# Pairing a minibinder with the sheet edge of a ribonuclease regulator

An exposed β-strand edge poses a particular chemical problem: a binder must replace the water around its backbone with well-aligned hydrogen bonds while fitting the side chains on either side. Here that edge carries acidic residues and lies between a helix and a partly aromatic sheet face. The target is a Regulator of ribonuclease activity B domain-containing protein from Sphingomonas, and the binder has 69 residues. All structures and binding effects are model predictions, and experiments might show something different.

Target sequence: MTVSGADRSVLSQLKEHGDHPAVPRPVMHFFYGDRAELYDVAERLERPGWQEVELARGADDFRLVATKITDLLDNSVSEMMADVEQALSGLNVTYDGWETSIEKPN

Starting binder: MVSITIRVGDRVYELDADGPLPDLPEDAESVRVTIREGDREETRILAVYTDGKRRLRYSLERLLRRLRR

This is the structural model for those sequences.
């Protein structure tokens, strides 16, 4: 999966506001769909660095939040997005992006 | 006292903890959320592909729940 405009916008804002990309941090990823397919996504994300999943019922679907502990160096971002692409393959699941915090040294 | 600032491009929304969520622009690709309580400040940045308001609701509810003590 290539880096999207939204992904680039977030990475640019992190840099602009003093993030240190080599610092590992939790990065939360958001998936929507039916329960069975989200379980498939969660299973496919049983890979290094992926540590937490949260499945919740919404009004018309379910939401999966999956967290990867990772730095945001270019190779790590590429690997993270490749993990997501592989998890989504062949499923009717909507991926809505990711979120994280700014990591500043002291 | 908790204050919330939401930034989408050039637009800035200032909220109280109990205030309604803003309607975000349909073309919003990233959302910056800053929460302040006293001297403490936390910023999260969201990459949004489809539904920024749903993402914002989740992020704020999570952050506000942590402050409920």
């Amino acid at each position: 999966m290539t880096v999207s405009g939204a992904d680039r916008s977030v990475l640019s804002q992190l840099k602009e506001h003093g993030d240190h990309p080599a610092v590992p941090r939790p990065v939360m990823h958001f998936f929507y769909g039916d329960r069975a397919e989200l379980y498939d996504v969660a299973e496919r994300l049983e890979r290094p660095g992926w540590q937490e999943v949260e499945l919740a019922r919404g009004a018309d679907d379910f939401r999966l939040v999956a967290t990867k502990i990772t730095d945001l160096l270019d190779n790590s971002v590429s690997e993270m997005m490749a993990d997501v692409e592989q998890a989504l393959s062949g499923l009717n699941v909507t991926y809505d992006g990711w979120e994280t915090s700014i990591e500043k040294p002291n | 006292m908790v204050s919330i600032t939401i930034r989408v491009g050039d637009r800035v929304y200032e909220l109280d903890a109990d205030g309604p969520l803003p309607d975000l622009p349909e073309d919003a690709e990233s959302v910056r959320v800053t929460i302040r309580e006293g001297d403490r400040e936390e910023t999260r940045i969201l990459a949004v592909y489809t539904d920024g308001k749903r993402r914002l609701r989740y992020s704020l509810e999570r952050l506000l729940r942590r402050l409920r003590r």

Initially, the binder's fourth strand and following loop pair with the target's backbone at T100, W98 and D96. The binder's helix covers the sheet around target M28, F30 and Y32, while its third strand meets target S9, Q13 and H17. Each step mutates the working design, the best so far and initially the starting binder, and is judged against it.

## The pairing strand and the binder's helix

Step 1, A47->N/R55->K, comes out far behind in the prediction. On the binder's strand, N47 keeps alanine's backbone pairing with target W98 and adds a hydrogen bond to target D7. On the helix, K55 loses arginine's contacts with target W98 and its salt bridge to E99, and binder Y49 loses its backbone pairing with target D96. Lysine offers fewer hydrogen-bond donors than arginine, which may matter, but either mutation could be responsible.

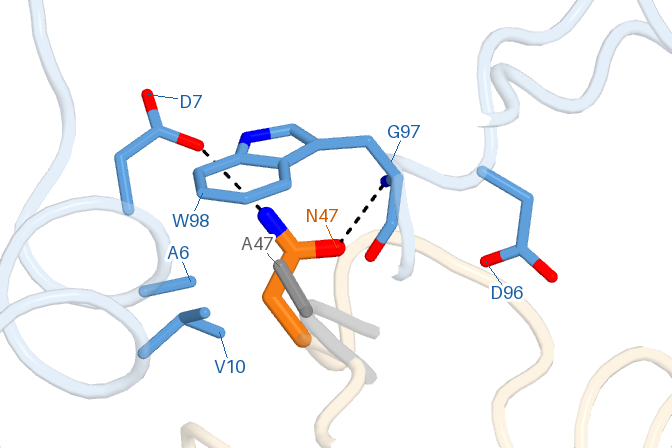
A47->N with target A6, D7, V10 and D96 to W98, showing the old side chain in gray, the new one in orange and target residues in blue. Dashes in these pictures mark polar contacts in a single prediction; the discussion ignores those that don't recur across predictions.

Step 2, R44->P, is predicted to destabilize the complex severely. Binder R44 forms a salt bridge with target E99 and rests against T100, whereas the proline variant yields no reliable bound structure. Proline lacks an amide hydrogen and restricts the backbone, so it plausibly distorts the pairing strand.

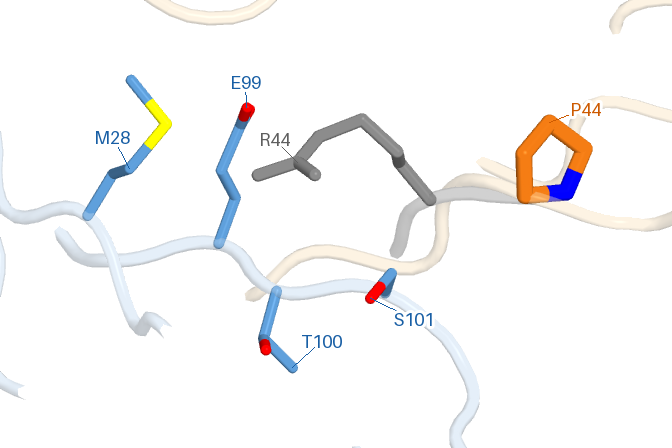
R44->P with target M28, E99, T100 and S101.

With L46->Y/R55->K in step 3, predicted affinity decreases sharply. The strand's Y46 lies against target E99, as leucine does. K55 forms a salt bridge with target D96 but gives up W98 and E99, while binder A47 leaves target V10 and Y49 again loses its backbone pairing. The recurrence casts suspicion on lysine, although it is never tested alone.

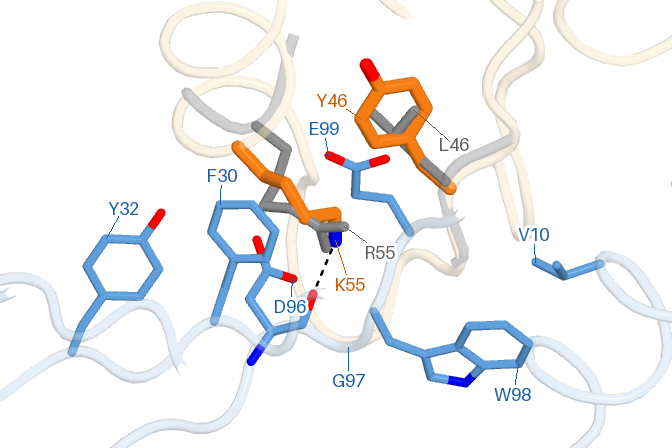
L46->Y/R55->K with target V10, F30, Y32 and D96 to E99.

## The loop and the segments on either side

Step 4, T50->V, comes out ahead in the prediction and becomes the working design. This binder loop residue gives up its side-chain hydrogen bond to target D96, keeps the one from its backbone, and now packs against T94 and D96. Valine resembles threonine with a methyl in place of the hydroxyl, so nonpolar contact appears more valuable here than a bond that competes with water.

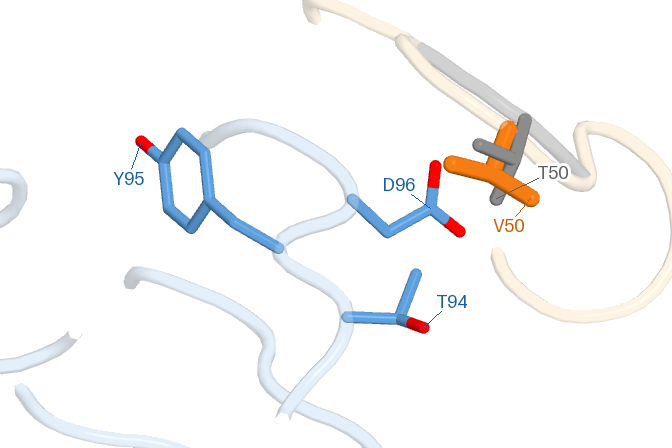
T50->V with target T94, Y95 and D96.

In step 5, T43->K/R55->Y is predicted to destabilize the complex greatly. No dependable pose emerges, leaving it unclear what replaces the strand's T43 contact with target I102 or the R55 network. Tyrosine cannot reproduce arginine's salt bridge to target E99, a possible cause that cannot be separated from the new lysine.

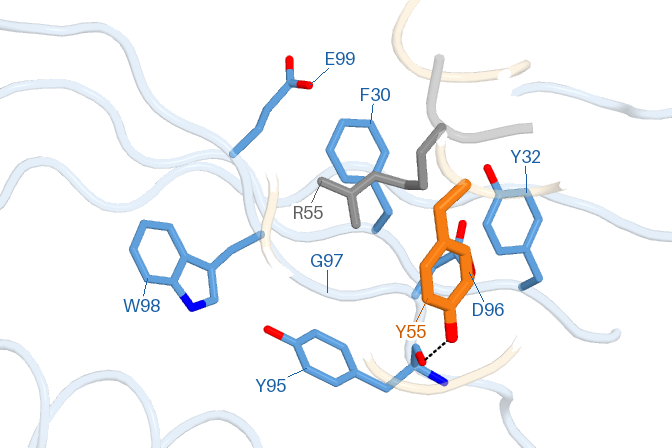
R55->Y with target F30, Y32 and Y95 to E99.

Step 6, L46->K/R54->Y, also falls far behind in the prediction, without a trustworthy bound arrangement. In the working design, binder L46 touches target E99, and the helix's R54 lies against target Y32 while pairing with D61. Removing that charge pair or exchanging the strand's leucine for a charged residue could each be costly.

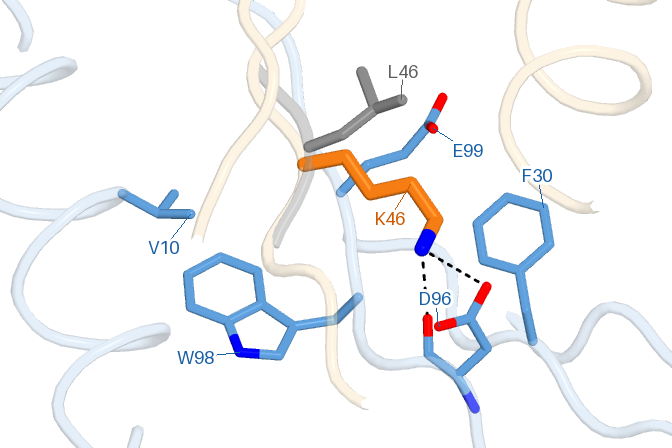
L46->K with target V10, F30, D96, W98 and E99.

Predicted affinity increases with R44->V/I45->L in step 7, and both mutations join V50 in the working design. Binder V44 packs against target E99, replacing arginine's salt bridge and T100 contact. L45 retains isoleucine's hold on target V10, Q13, L14 and I102, along with its backbone pairing to T100. Valine's preference for strands or a better leucine fit might explain the gain, but neither is isolated. The salt bridge is apparently dispensable, which supports a backbone explanation for step 2.

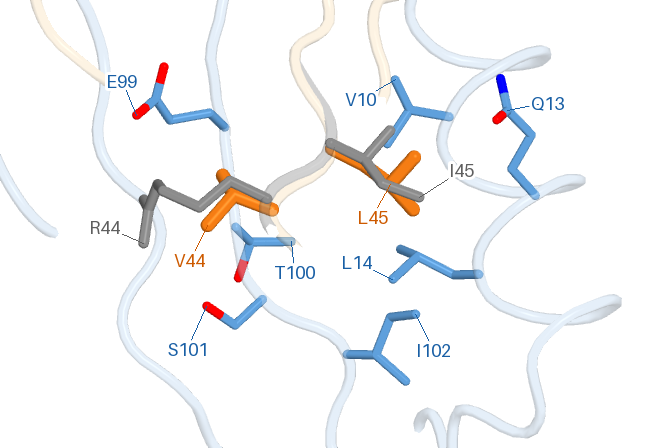
R44->V/I45->L with target V10, Q13, L14 and E99 to I102.

Step 8, L45->P, brings a large decrease in predicted affinity. Proline still touches target V10, Q13 and L14, but loses I102 and the backbone pairing with T100, for which it has no amide hydrogen to offer. Binder T43 also leaves target I102, and Y49 loses its pairing with D96, suggesting a disturbance along the whole strand.

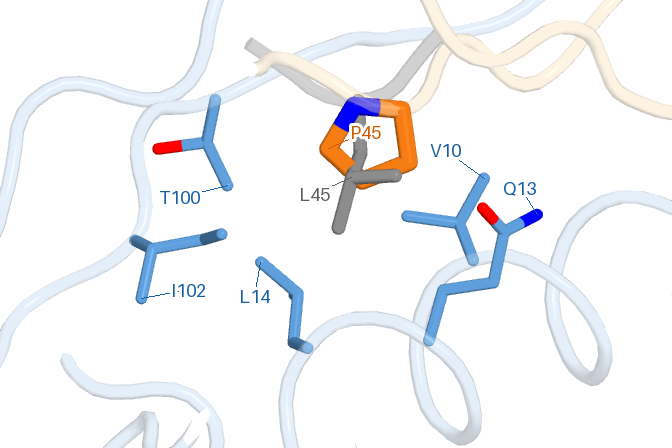
L45->P with target V10, Q13, L14, T100 and I102.

Step 9, G52->I/L67->A, leaves predicted affinity essentially unchanged, so the working design stands. Both positions belong to the binder's helix, and neither has a persistent target contact before or after, which probably explains the tolerance.

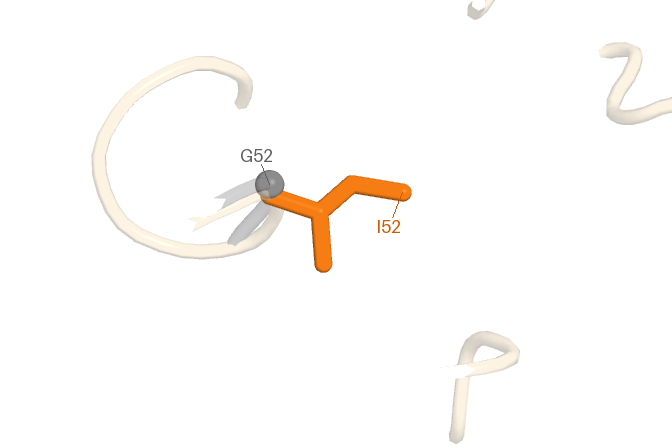
G52->I, with no target residue near enough to draw.

## The target's N-terminal helix and the binder's sheet

In step 10, Y49->L comes out far behind in the prediction. The loop's tyrosine hydrogen-bonds to target S4 and D7, packs against A6 and Y95 to G97, and pairs with the D96 backbone. Leucine merely grazes D96, and binder R32 loses a hydrogen bond to target Q13. A broad ring tipped with a hydroxyl seems suited to spanning the target's helix and strand in a way that leucine cannot.

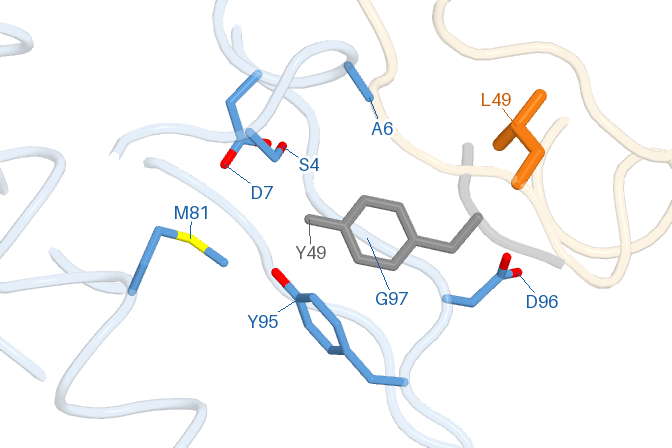
Y49->L with target S4, A6, D7, M81 and Y95 to G97.

Step 11, A47->E, is predicted to destabilize the complex. Glutamate preserves alanine's contacts with target A6, V10 and W98 and adds hydrogen bonds, but brings a negative charge close to target D7. Binder Y49 meanwhile loses its hydrogen bonds to S4 and D7. Repulsion and crowding are likely causes. Together with the asparagine variant, this suggests that extra polar contacts do not compensate for enlarging this side chain.

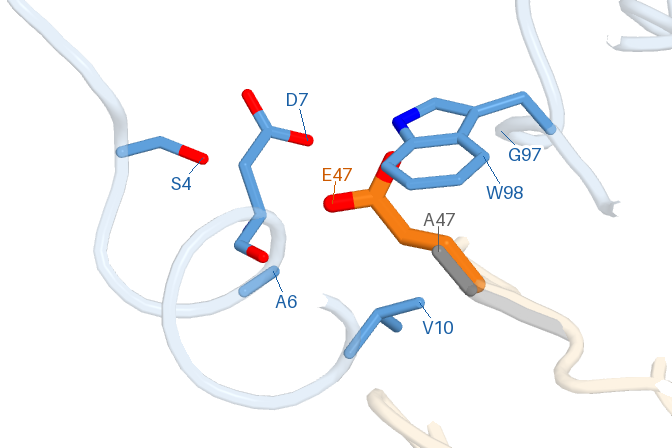
A47->E with target S4, A6, D7, V10, G97 and W98.

Step 12, E29->S, comes out level in the prediction and is not retained. In this binder loop, glutamate touches target G5 and A6, while serine touches only A6. A hydrogen bond appears between binder E42 and target S101, with no evident net benefit.

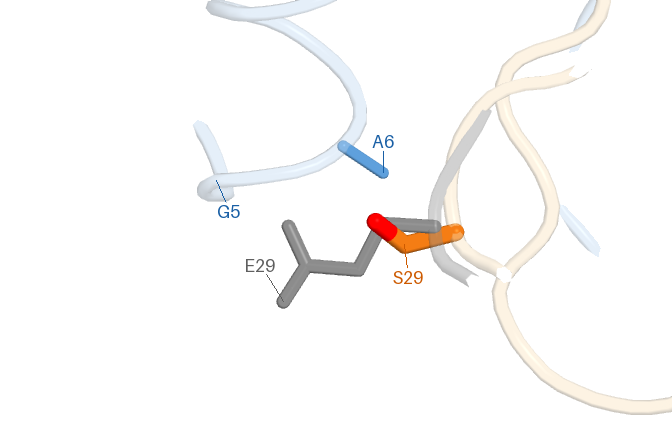
E29->S with target G5 and A6.

I35->V/E37->D, in step 13, makes no appreciable difference to predicted affinity and is set aside. These third-strand binder positions have no lasting target contact in either form. Binder R32 loses its bond to target Q13 and T43 its contact with I102, suggesting that neither interaction is essential.

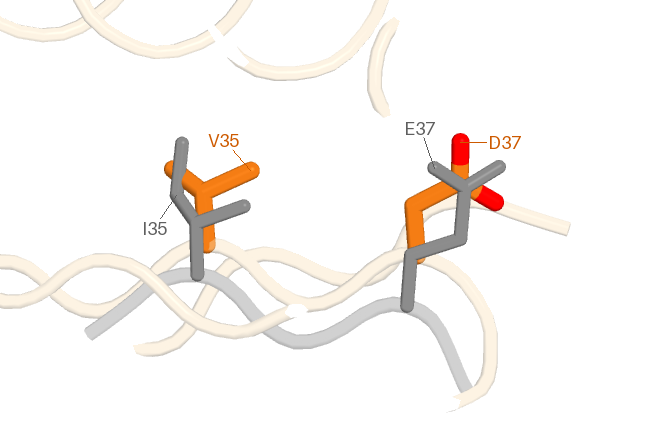
I35->V/E37->D, with no target residue near enough to draw.

Predicted affinity decreases with L45->Q in step 14. Glutamine keeps the backbone pairing with target T100 and contacts with V10, Q13 and L14, but loses I102. Binder S30 trades its bond to target Q13 for packing against S9, and Y49 loses its backbone pairing with D96. A polar amide probably suits this largely hydrophobic patch poorly, even with the local backbone bonding intact.

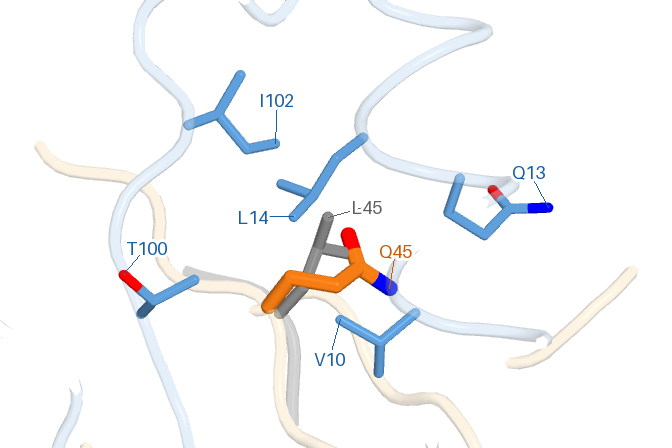
L45->Q with target V10, Q13, L14, T100 and I102.

## The sheet edge and its margins

Step 15, L45->P/V50->G, comes out behind in the prediction, though less severely than proline alone. P45 again loses target I102 and the T100 pairing, while G50 keeps its backbone bond to target D96 but loses valine's packing. Binder R32, T43 and V44 also shed contacts. New ones link binder Y49 to target M81, G52 to D96 and R62 to T100, so glycine's flexibility may let the binder partly accommodate the proline.

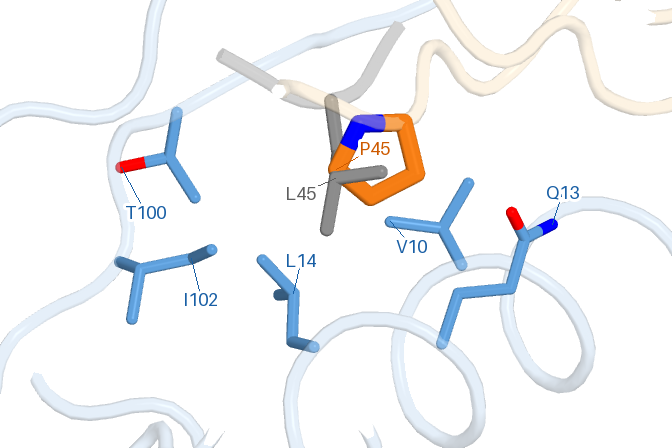
L45->P with target V10, Q13, L14, T100 and I102.

Step 16, E29->T, has a neutral predicted effect, and the working design stays. Like serine, threonine keeps target A6 and loses G5. Binder E42 gains its bond to target S101 while R32 loses one to H17, changes that seem to be minor or to offset each other.

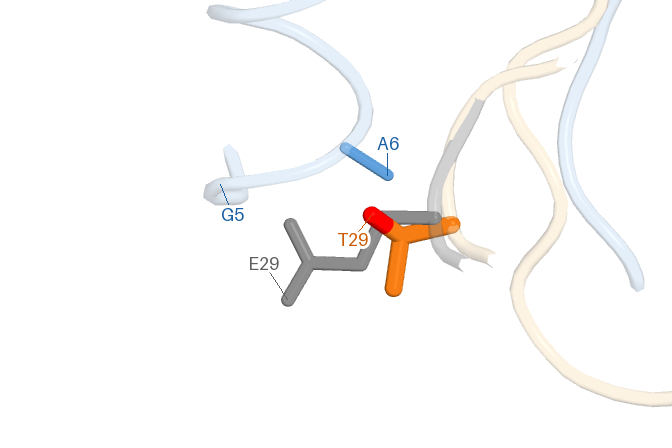
E29->T with target G5 and A6.

With E29->D in step 17, predicted affinity holds steady, and the mutation is not adopted. Aspartate likewise retains only target A6, and the binder's E42 again bonds to target S101. Since acidic and neutral residues fare alike, this loop position appears to depend little on charge or length.

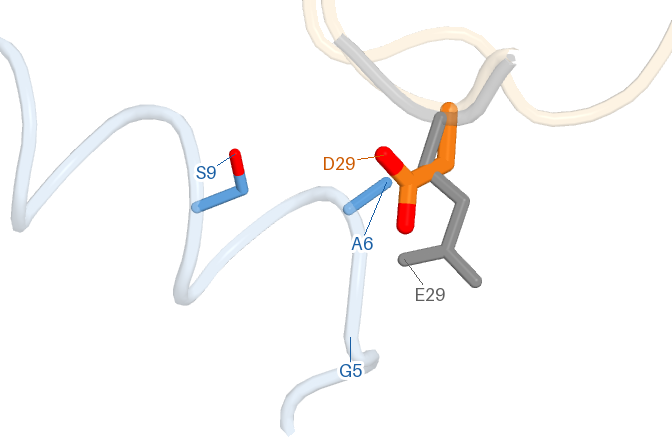
E29->D with target G5, A6 and S9.

Step 18, S59->R, finishes about even in the prediction and is not carried forward. On the binder's helix, serine hydrogen-bonds to target E99. Arginine instead reaches F30, bonds to the D96 and W98 backbone, and forms salt bridges with D96 and E99. Binder R54 gains a salt bridge to target D60, but V44, V50 and R32 lose contacts. Those losses, or overlap with the role of binder R55, may cancel the additions.

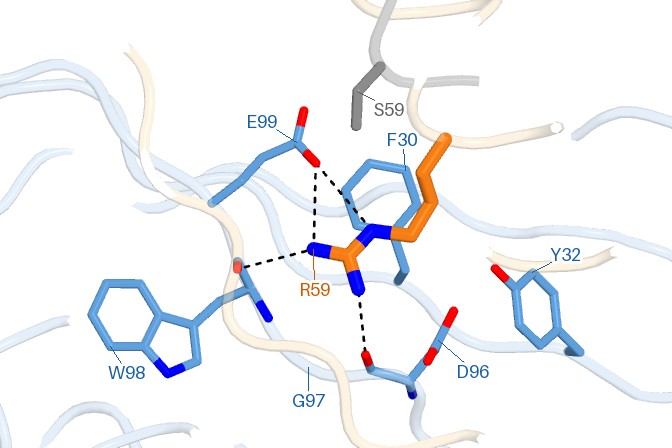
S59->R with target F30, Y32 and D96 to E99, with the old binder superimposed on the new pose.

## The assembled interface

The best design comes from step 7 and carries R44->V/I45->L/T50->V. It comes out far ahead of the starting binder in the prediction, with a confidently modelled interface.

Final binder: MVSITIRVGDRVYELDADGPLPDLPEDAESVRVTIREGDREETVLLAVYVDGKRRLRYSLERLLRRLRR

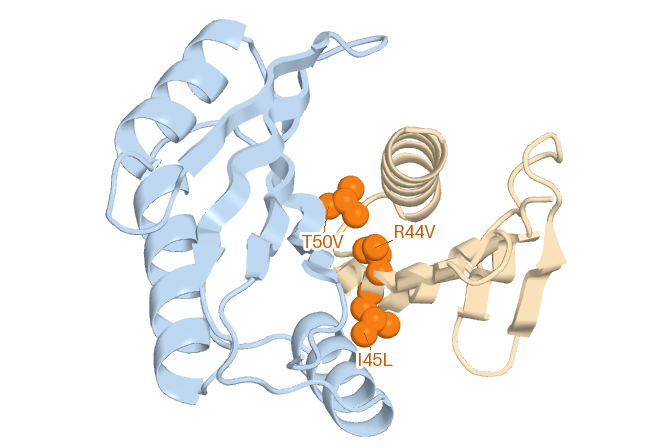
The whole final complex, with the target in pale blue, the binder in pale orange and side chains that differ from the start as orange spheres.

The predictions favor continuous backbone pairing from binder positions 45, 47 and 49 to target T100, W98 and D96. Along this stretch they favor a hydrophobic residue such as leucine at 45 against target V10, L14 and I102, a small alanine at 47, tyrosine at 49 reaching target S4 and D7, and valine at 50 against target T94. Valine also suits 44, at least alongside L45.

On the binder's helix, the predictions support keeping R55 against target F30 and the acidic edge, and R54 near target Y32 and D61, although both are only ever replaced alongside another mutation, as is the strand's L46. Binder Y58 and R62 cover the sheet around target M28 but remain untested. Positions 29, 35, 37, 52, 59 and 67 tolerate the substitutions tried.

The predictions argue against proline in the pairing strand, a polar side chain at 45, a larger or acidic residue at 47 near target D7, and an aliphatic replacement for Y49. Overall, they favor close packing around an intact strand pairing over additional hydrogen bonds or salt bridges.